# Tuning an antibody Fv against a helix-turn-helix protein

The surface this antibody covers is mostly helical, combining a patch of tyrosine and leucine side chains with a charged region rich in lysine and aspartate. It belongs to a bacterial-type helix-turn-helix protein from Caudoviricetes.

Target sequence: MDAKDLIKVINNTFDCNIKSTSRKRELVENRIIYAKIMHNTNIFTLSKIASYIDKDHATIIHYLKQHDNFFKYDDFYKTKYKKIQSLINDYKANYLKELNKCEFKVLRYETE

Starting design: VH: QITLKESGPTLVKPTQTLTLTCSFSGFSLTQPFEGVGWIRQPPGKALEWLALIDAINRKSHTTSLKTRLTISKDTSKNQVVLTMTNMDPVDTATYYCARSRVSFLGDILPPDIWGQGTTVTVSS VL: ELVLTQPPSVSAAPGQKVTISCSGSSSKFIDEDVSWYQQLPGTAPKLLIYDNDVRPSGIPDRFSGSKSGTSATLGITGLQTGDEADYYCGTEDESLRQWVFGGGTELTVL

Backbone model:
Amino acid sequence: MDAKDLIKVINNTFDCNIKSTSRKRELVENRIIYAKIMHNTNIFTLSKIASYIDKDHATIIHYLKQHDNFFKYDDFYKTKYKKIQSLINDYKANYLKELNKCEFKVLRYETE
Amino acid sequence: QITLKESGPTLVKPTQTLTLTCSFSGFSLTQPFEGVGWIRQPPGKALEWLALIDAINRKSHTTSLKTRLTISKDTSKNQVVLTMTNMDPVDTATYYCARSRVSFLGDILPPDIWGQGTTVTVSS
Amino acid sequence: ELVLTQPPSVSAAPGQKVTISCSGSSSKFIDEDVSWYQQLPGTAPKLLIYDNDVRPSGIPDRFSGSKSGTSATLGITGLQTGDEADYYCGTEDESLRQWVFGGGTELTVL
Repeated sequence: MDAKDLIKVINNTFDCNIKSTSRKRELVENRIIYAKIMHNTNIFTLSKIASYIDKDHATIIHYLKQHDNFFKYDDFYKTKYKKIQSLINDYKANYLKELNKCEFKVLRYETE
Repeated sequence: QITLKESGPTLVKPTQTLTLTCSFSGFSLTQPFEGVGWIRQPPGKALEWLALIDAINRKSHTTSLKTRLTISKDTSKNQVVLTMTNMDPVDTATYYCARSRVSFLGDILPPDIWGQGTTVTVSS
Repeated sequence: ELVLTQPPSVSAAPGQKVTISCSGSSSKFIDEDVSWYQQLPGTAPKLLIYDNDVRPSGIPDRFSGSKSGTSATLGITGLQTGDEADYYCGTEDESLRQWVFGGGTELTVL
């Protein structure tokens, strides 16, 4: 999962820019979604997750805590989070489909 | 451990077509997000990125040479092939292949592991 | 279309610090991540820094990177004679789906 890919998905879905300095609640929610999904990959340090959206390590710690609360108690946030997760899953599935097409072409050619 | 090695002719005449092969190990173009790119460097001059191909057959070529470059892969042999038509003495350079991953949305990641390079001279 | 501009050369004495700049020709560069390469004489380039400030395994911490706006910087502290090399920045031009290198900077350790 490339951070740029996830940022593009979030920005396009919610028509926003999560790298901006705005403190609007809806934009902060979108940054929290970014942070949680990136953290769930177990690939990136918190400092690196923060750097992709021009924040610091402490901000990401705060966002991860806010996610747990919002996901449990805020139906609108939960809907937004699930929307992004579903889109990411769809992109991954489509990539695997295209990868399998390339592999089948190679195998078919080799067996002839 | 990932390695790449370039092979092909060291001398090409003007107007001829150059074909270079990158043979690599330690990864495969059957694996997600893997890719191979080509970079050249004329003697004493800067690096110039040329082209890339990835695991799902996405391709990119530098705009200035797009009509002269073809890139292809043979996944079963762990090889990538670069073809450059209508060679000219200004194309004399060291040619490198490098592993360059590509995200699922198509973002090109930095060439991180390079071959040793092969020097191609274009002269009559 | 994106052009990366580097100073042609820099120099400093052993033990000192030097910085090498990389500037992008357009606002596209603001959202792109920068990588840095070291090319020792007669060798292939080696990745020093990726994602603006991340060192691959085996790169000493006296090499550092940063990026702000349209400019990226490679910093080298505690200069050694073995640091004499050409240094290149690189990034993606996302709109073209192409990679691009800067013109390179020759570091001399005097």

All structures and binding outcomes here are computed predictions, not laboratory measurements. Binder residues are marked VH or VL and numbered sequentially along each chain; unmarked residues belong to the target. Each variant is built on and compared with the baseline, the best design so far.

## Variant 1

Problem: VH Ile56 in CDR-H2 rests against the target's Tyr95, Glu98 and Leu99, while VL Glu94 in CDR-L3 forms a salt bridge with Lys8. What do VH Ile56Met and VL Glu94His do together?

Solution: Predicted affinity falls sharply. No reliable bound structure emerges, so contacts cannot explain the drop, and neither mutation can be blamed alone.

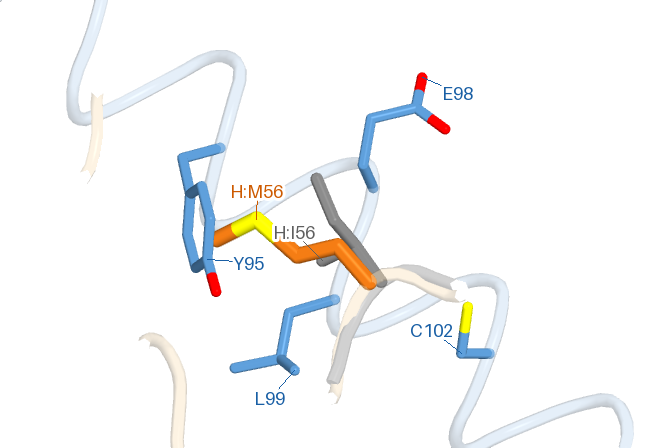
VH Ile56Met is overlaid on the baseline pose, with the old side chain gray, the new one orange, and target Tyr95, Glu98, Leu99 and Cys102 blue. These views use one predicted model apiece and draw its polar contacts as dashes; the text counts only contacts that most of the models share.

## Variant 2

Problem: VL Glu94 both packs against Lys8 and pairs with its charge. How does VL Glu94Gln fare?

Solution: The variant is predicted to bind more weakly. Glutamine only grazes Lys8, and the salt bridge to Lys4 shifts from VL Glu32 to VL Asp33. Since glutamine is about the size of glutamate, the missing charge is the likely cause.

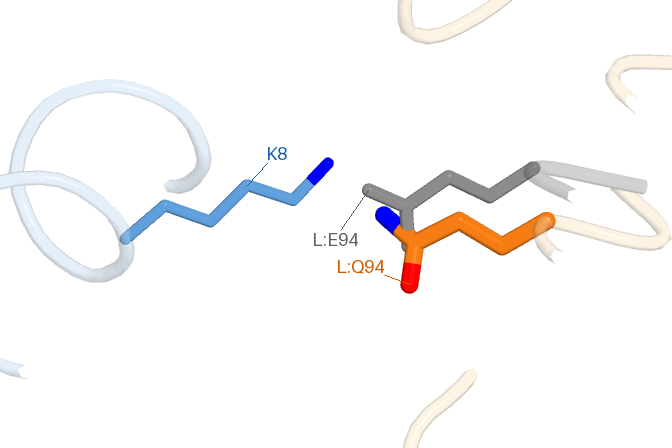
VL Glu94Gln is shown beside target Lys8.

## Variant 3

Problem: VH Phe33 in CDR-H1 lies against Tyr95 and shares a backbone hydrogen bond with it. What follows from VH Phe33Met?

Solution: Predicted affinity is about unchanged, and the baseline stays. The hydrogen bond survives while the packing disappears, suggesting that the phenyl ring adds little.

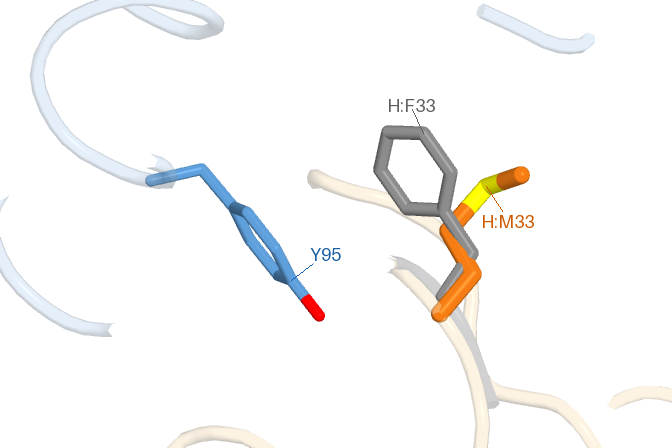
VH Phe33Met is shown beside target Tyr95.

## Variant 4

Problem: VH Ile56Val trims one carbon from the side chain touching Tyr95, Glu98 and Leu99. What is the effect?

Solution: The predicted effect is negative. Valine reaches the same residues, but VH Phe104 loses its backbone hydrogen bond to Asp5. In this baseline, the smaller side chain may alter how the binder sits.

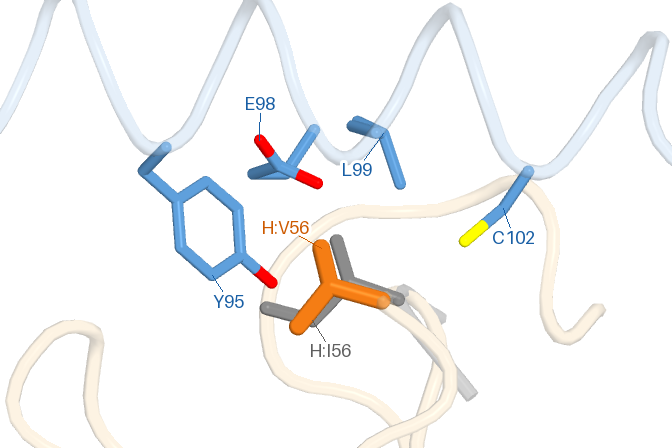
VH Ile56Val appears with target Tyr95, Glu98, Leu99 and Cys102.

## Variant 5

Problem: VH Ser103 in CDR-H3 touches Asp2 and hydrogen-bonds to Asp5, and VL Val54 in CDR-L2 leans on Lys48. What happens with VH Ser103Thr plus VL Val54Trp?

Solution: Predicted affinity rises greatly, and both mutations enter the baseline. Threonine keeps serine's contacts and adds packing against Asp5. Tryptophan spreads over Ser47, Lys48 and Ser51 and hydrogen-bonds to Ser51. Elsewhere, VL Asp33 gains a salt bridge with Lys19, and VH Asp107 no longer sits near the like-charged Asp2. Broader coverage probably helps, though this variant cannot divide the credit.

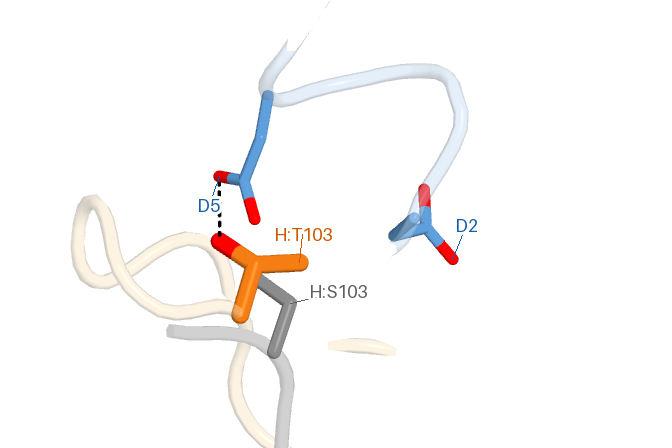
VH Ser103Thr is shown with target Asp2 and Asp5.

## Variant 6

Problem: In the new baseline, VH Ile56 still contacts Tyr95, Glu98 and Leu99. What does VH Ile56Val do here?

Solution: The predicted effect is roughly neutral, and isoleucine stays. Valine keeps the same partners, this time with no loss elsewhere. Perhaps the enlarged interface holds the binder steady enough to tolerate the trim.

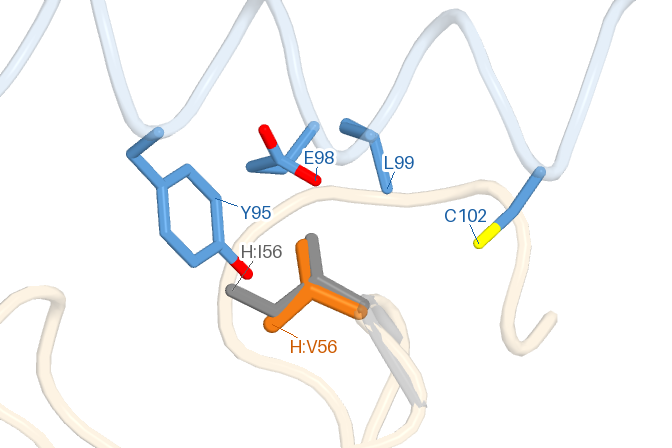
VH Ile56Val is drawn among target Tyr95, Glu98, Leu99 and Cys102.

## Variant 7

Problem: VH Phe104 in CDR-H3 nestles among Met1, Asp5, Tyr91, Lys92 and Tyr95. VL Asp51 in CDR-L2 forms a salt bridge with Lys48 and a hydrogen bond with Tyr52. How do VH Phe104Lys and VL Asp51Ile fare together?

Solution: This variant is far inferior by the score, and it cannot be placed on the target with confidence. Putting a charge in a largely nonpolar pocket and removing the partner of Lys48 are both plausible causes.

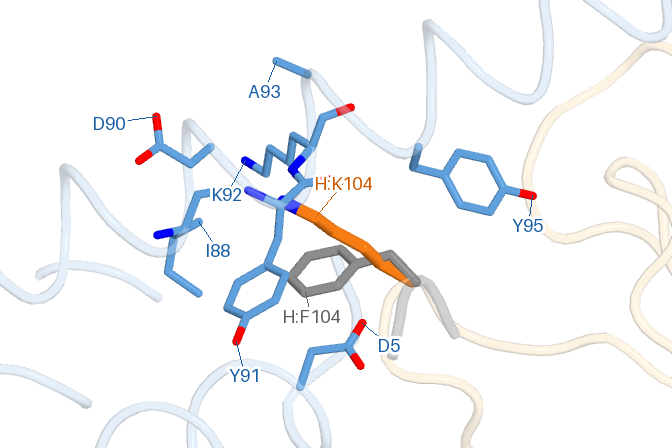
VH Phe104Lys is overlaid on the baseline pose near target Asp5, Tyr91, Lys92 and Tyr95.

## Variant 8

Problem: Besides filling that pocket, VH Phe104 makes a backbone hydrogen bond to Asp5. What does VH Phe104Gln do alone?

Solution: Predicted affinity falls. Glutamine retains the backbone bond and touches Met1 and Tyr95, but gives up packing against Asp5, Tyr91 and Lys92. A polar amide is probably a poor match for tyrosine rings and the hydrocarbon stem of lysine.

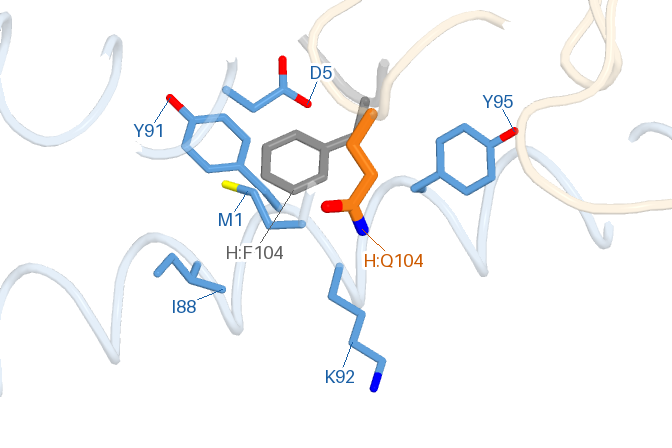
VH Phe104Gln appears with target Met1, Asp5, Tyr91, Lys92 and Tyr95.

## Variant 9

Problem: VH Leu105 in CDR-H3 sits against Asp5, Lys8 and Tyr91, and VL Glu94 pairs with Lys8. What comes of VH Leu105Tyr with VL Glu94Trp?

Solution: The variant is predicted to bind far more weakly. Tyrosine adds contact with Val9 but loses leucine's backbone hydrogen bond to Asp5, while tryptophan touches Lys8 without a salt bridge. Extra bulk apparently cannot replace these polar interactions, although each mutation's share is unknown.

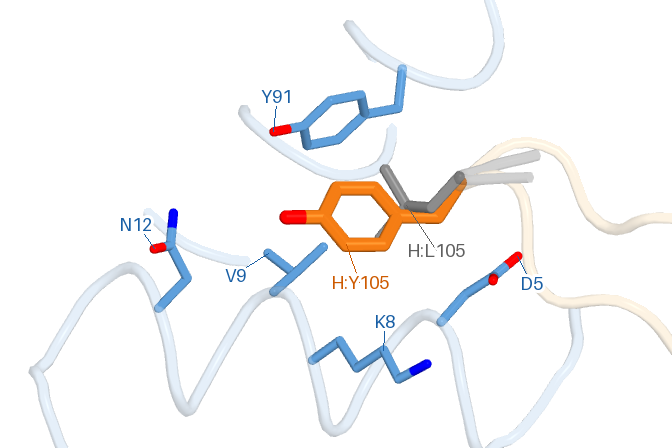
VH Leu105Tyr is shown with target Asp5, Lys8, Val9, Asn12 and Tyr91.

## Variant 10

Problem: VH Asp107 in CDR-H3 forms a salt bridge with Lys8 but lies near the like-charged Asp5. VH Ile56 meets Tyr95, Glu98 and Leu99. What results from VH Ile56Met plus VH Asp107Gln?

Solution: The predicted effect is strongly negative, and there is no dependable pose to inspect. Methionine may fit poorly, or the lost attraction to Lys8 may outweigh any relief from repulsion; the pair does not separate these possibilities.

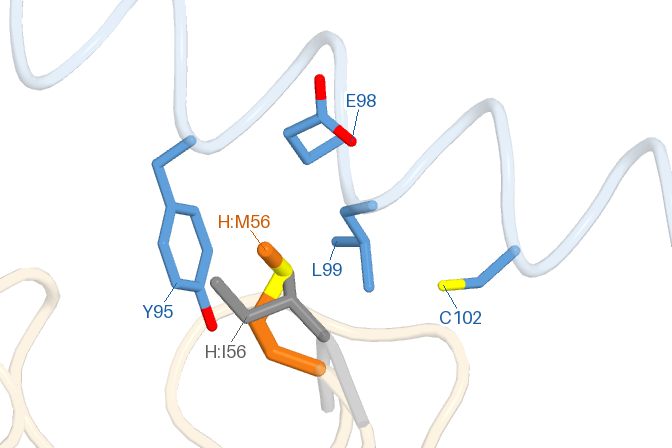
VH Ile56Met appears with target Tyr95, Glu98, Leu99 and Cys102.

## Variant 11

Problem: VL Trp54 covers Ser47, Lys48 and Ser51, with a hydrogen bond to Ser51. How does VL Trp54Met compare?

Solution: It is inferior by the score. Methionine touches only Lys48, and VL Asp51 loses its salt bridge to that lysine. This single mutation suggests that the broad indole ring, with its hydrogen-bond donor, contributes in its own right.

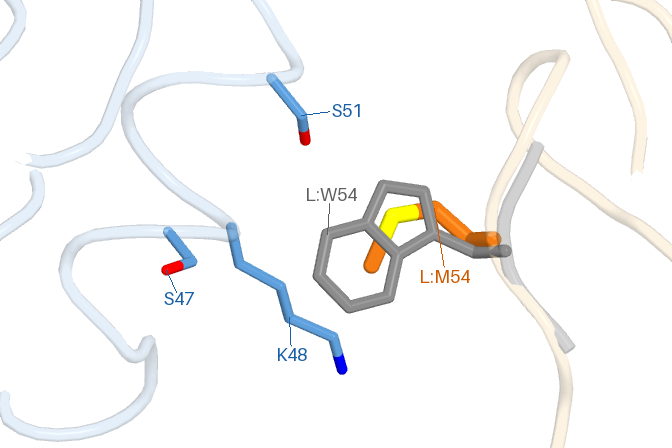
VL Trp54Met is drawn beside target Ser47, Lys48 and Ser51.

## Variant 12

Problem: VH Phe104 contacts Met1, Asp5, Tyr91, Lys92 and Tyr95, and VL Glu92 in CDR-L3 forms a salt bridge with Lys4. What do VH Phe104Ser and VL Glu92Asp do?

Solution: Predicted affinity falls steeply. Serine keeps only the backbone hydrogen bond to Asp5, and the new aspartate makes no lasting contact with the target. Both side chains seem too short to reach the old partners, and either could drive the loss.

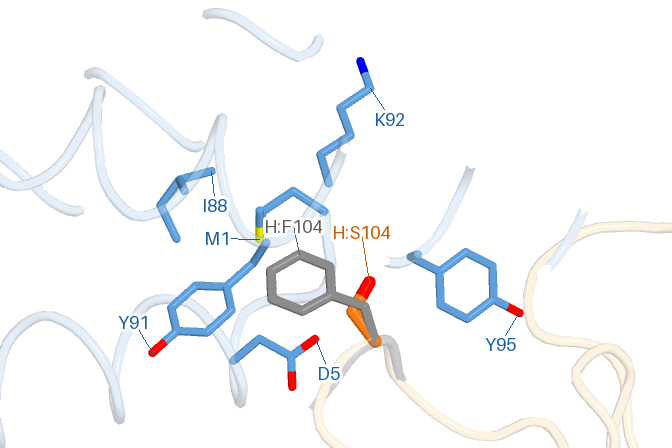
VH Phe104Ser is shown with target Met1, Asp5, Tyr91, Lys92 and Tyr95.

## Variant 13

Problem: VH Ile56 lies against Tyr95, Glu98 and Leu99. What is the effect of VH Ile56Glu?

Solution: The variant is predicted to bind much more weakly. No trustworthy pose is available, but a carboxylate would probably suit Tyr95 and Leu99 poorly and be repelled by Glu98.

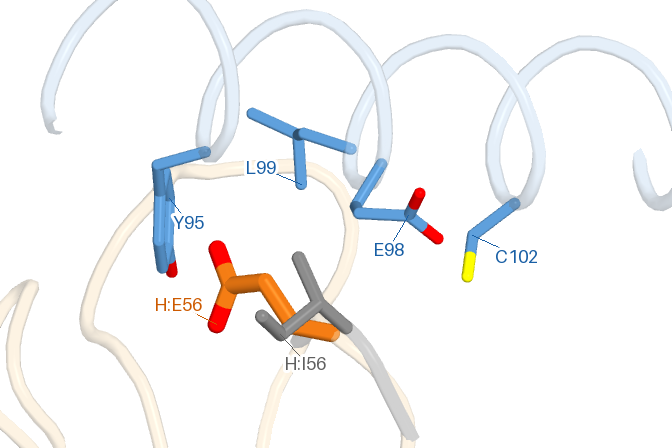
VH Ile56Glu is overlaid on the baseline pose beside target Tyr95, Glu98, Leu99 and Cys102.

## Variant 14

Problem: The ring of VH Phe104 sits among Met1, Asp5, Tyr91, Lys92 and Tyr95. How does VH Phe104Met fare?

Solution: The predicted effect is positive, and methionine joins the baseline. It keeps the backbone hydrogen bond and all the packing partners except Met1. Some packing by nearby CDR-H3 residues is lost too, so the contacts do not explain the gain. A flexible nonpolar chain may simply settle into the pocket more easily than a rigid ring.

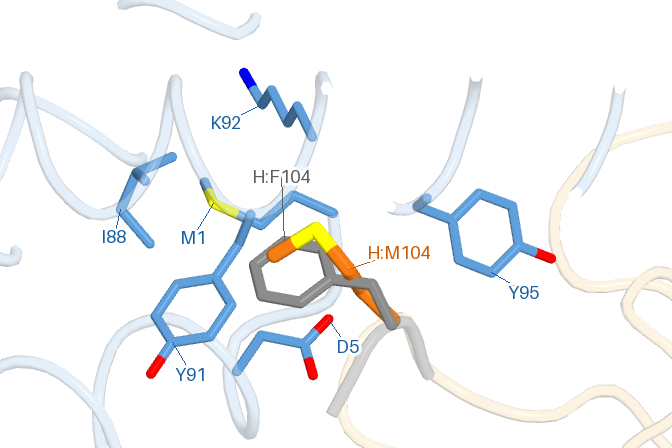
VH Phe104Met appears with target Met1, Asp5, Tyr91, Lys92 and Tyr95.

## Variant 15

Problem: VL Asp53 in CDR-L2 pairs with Lys48 in the starting design but has no consistent target contact in the current baseline. What does VL Asp53Met do?

Solution: The variant is predicted to bind more tightly and becomes the baseline. Methionine itself only brushes Ser51. Elsewhere, VL Asp31 gains hydrogen bonds to Asn17 and Lys19, and VL Tyr50 gains one to Lys48, while VL Asp51 loses its salt bridge. The benefit may therefore be indirect, arising from a resettling of the VL loops.

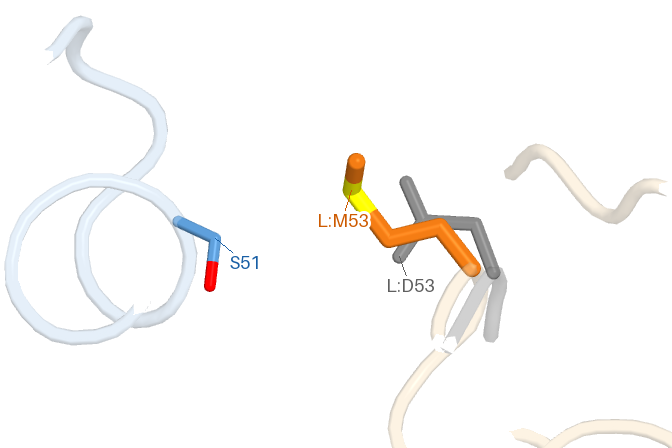
VL Asp53Met is shown beside target Ser51.

## The resulting design and what the target favors

Variant 15 is the best overall. It carries VH Ser103Thr, VH Phe104Met, VL Asp53Met and VL Val54Trp, has a confidently modelled interface, and is predicted to bind far more tightly than the starting design.

Final design: VH: QITLKESGPTLVKPTQTLTLTCSFSGFSLTQPFEGVGWIRQPPGKALEWLALIDAINRKSHTTSLKTRLTISKDTSKNQVVLTMTNMDPVDTATYYCARSRVTMLGDILPPDIWGQGTTVTVSS VL: ELVLTQPPSVSAAPGQKVTISCSGSSSKFIDEDVSWYQQLPGTAPKLLIYDNMWRPSGIPDRFSGSKSGTSATLGITGLQTGDEADYYCGTEDESLRQWVFGGGTELTVL

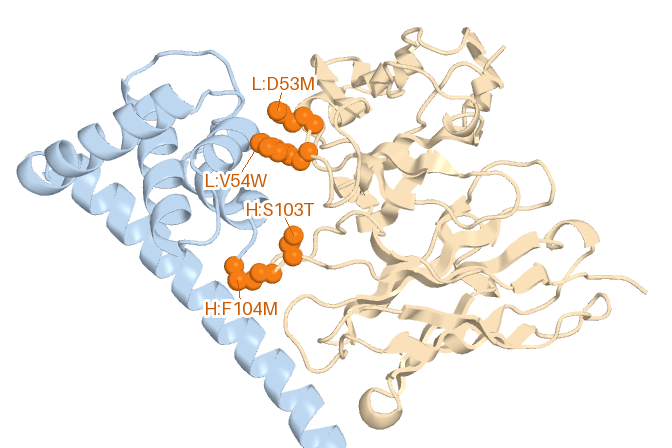
The whole final complex is shown with the target pale blue, the binder pale orange and the side chains that differ from the start as orange spheres.

On the patch formed by Tyr91, Tyr95 and Leu99, the predictions favor nonpolar side chains. At VH 104, methionine does best, ahead of phenylalanine, with glutamine behind both. VH 56 suits isoleucine, tolerates valine in only one of two backgrounds, and does very poorly with glutamate. VH 33 accepts either phenylalanine or methionine.

Around Asp5 and Lys8, the predictions favor hydrogen bonds and complementary charge. The best design holds Asp5 through VH Thr103 and backbone bonds at VH Met104 and VH Leu105, and meets Lys8 with the acidic VL Glu94 and VH Asp107. Of those two acids, only VL Glu94 is tested alone.

Along the helix bearing Ser47, Lys48 and Ser51, the predictions favor a broad tryptophan at VL 54, with methionine preferred to aspartate at VL 53. Across the interface, they argue against shrinking that tryptophan, removing the charge that faces Lys8, or placing polar or charged groups on the nonpolar patch.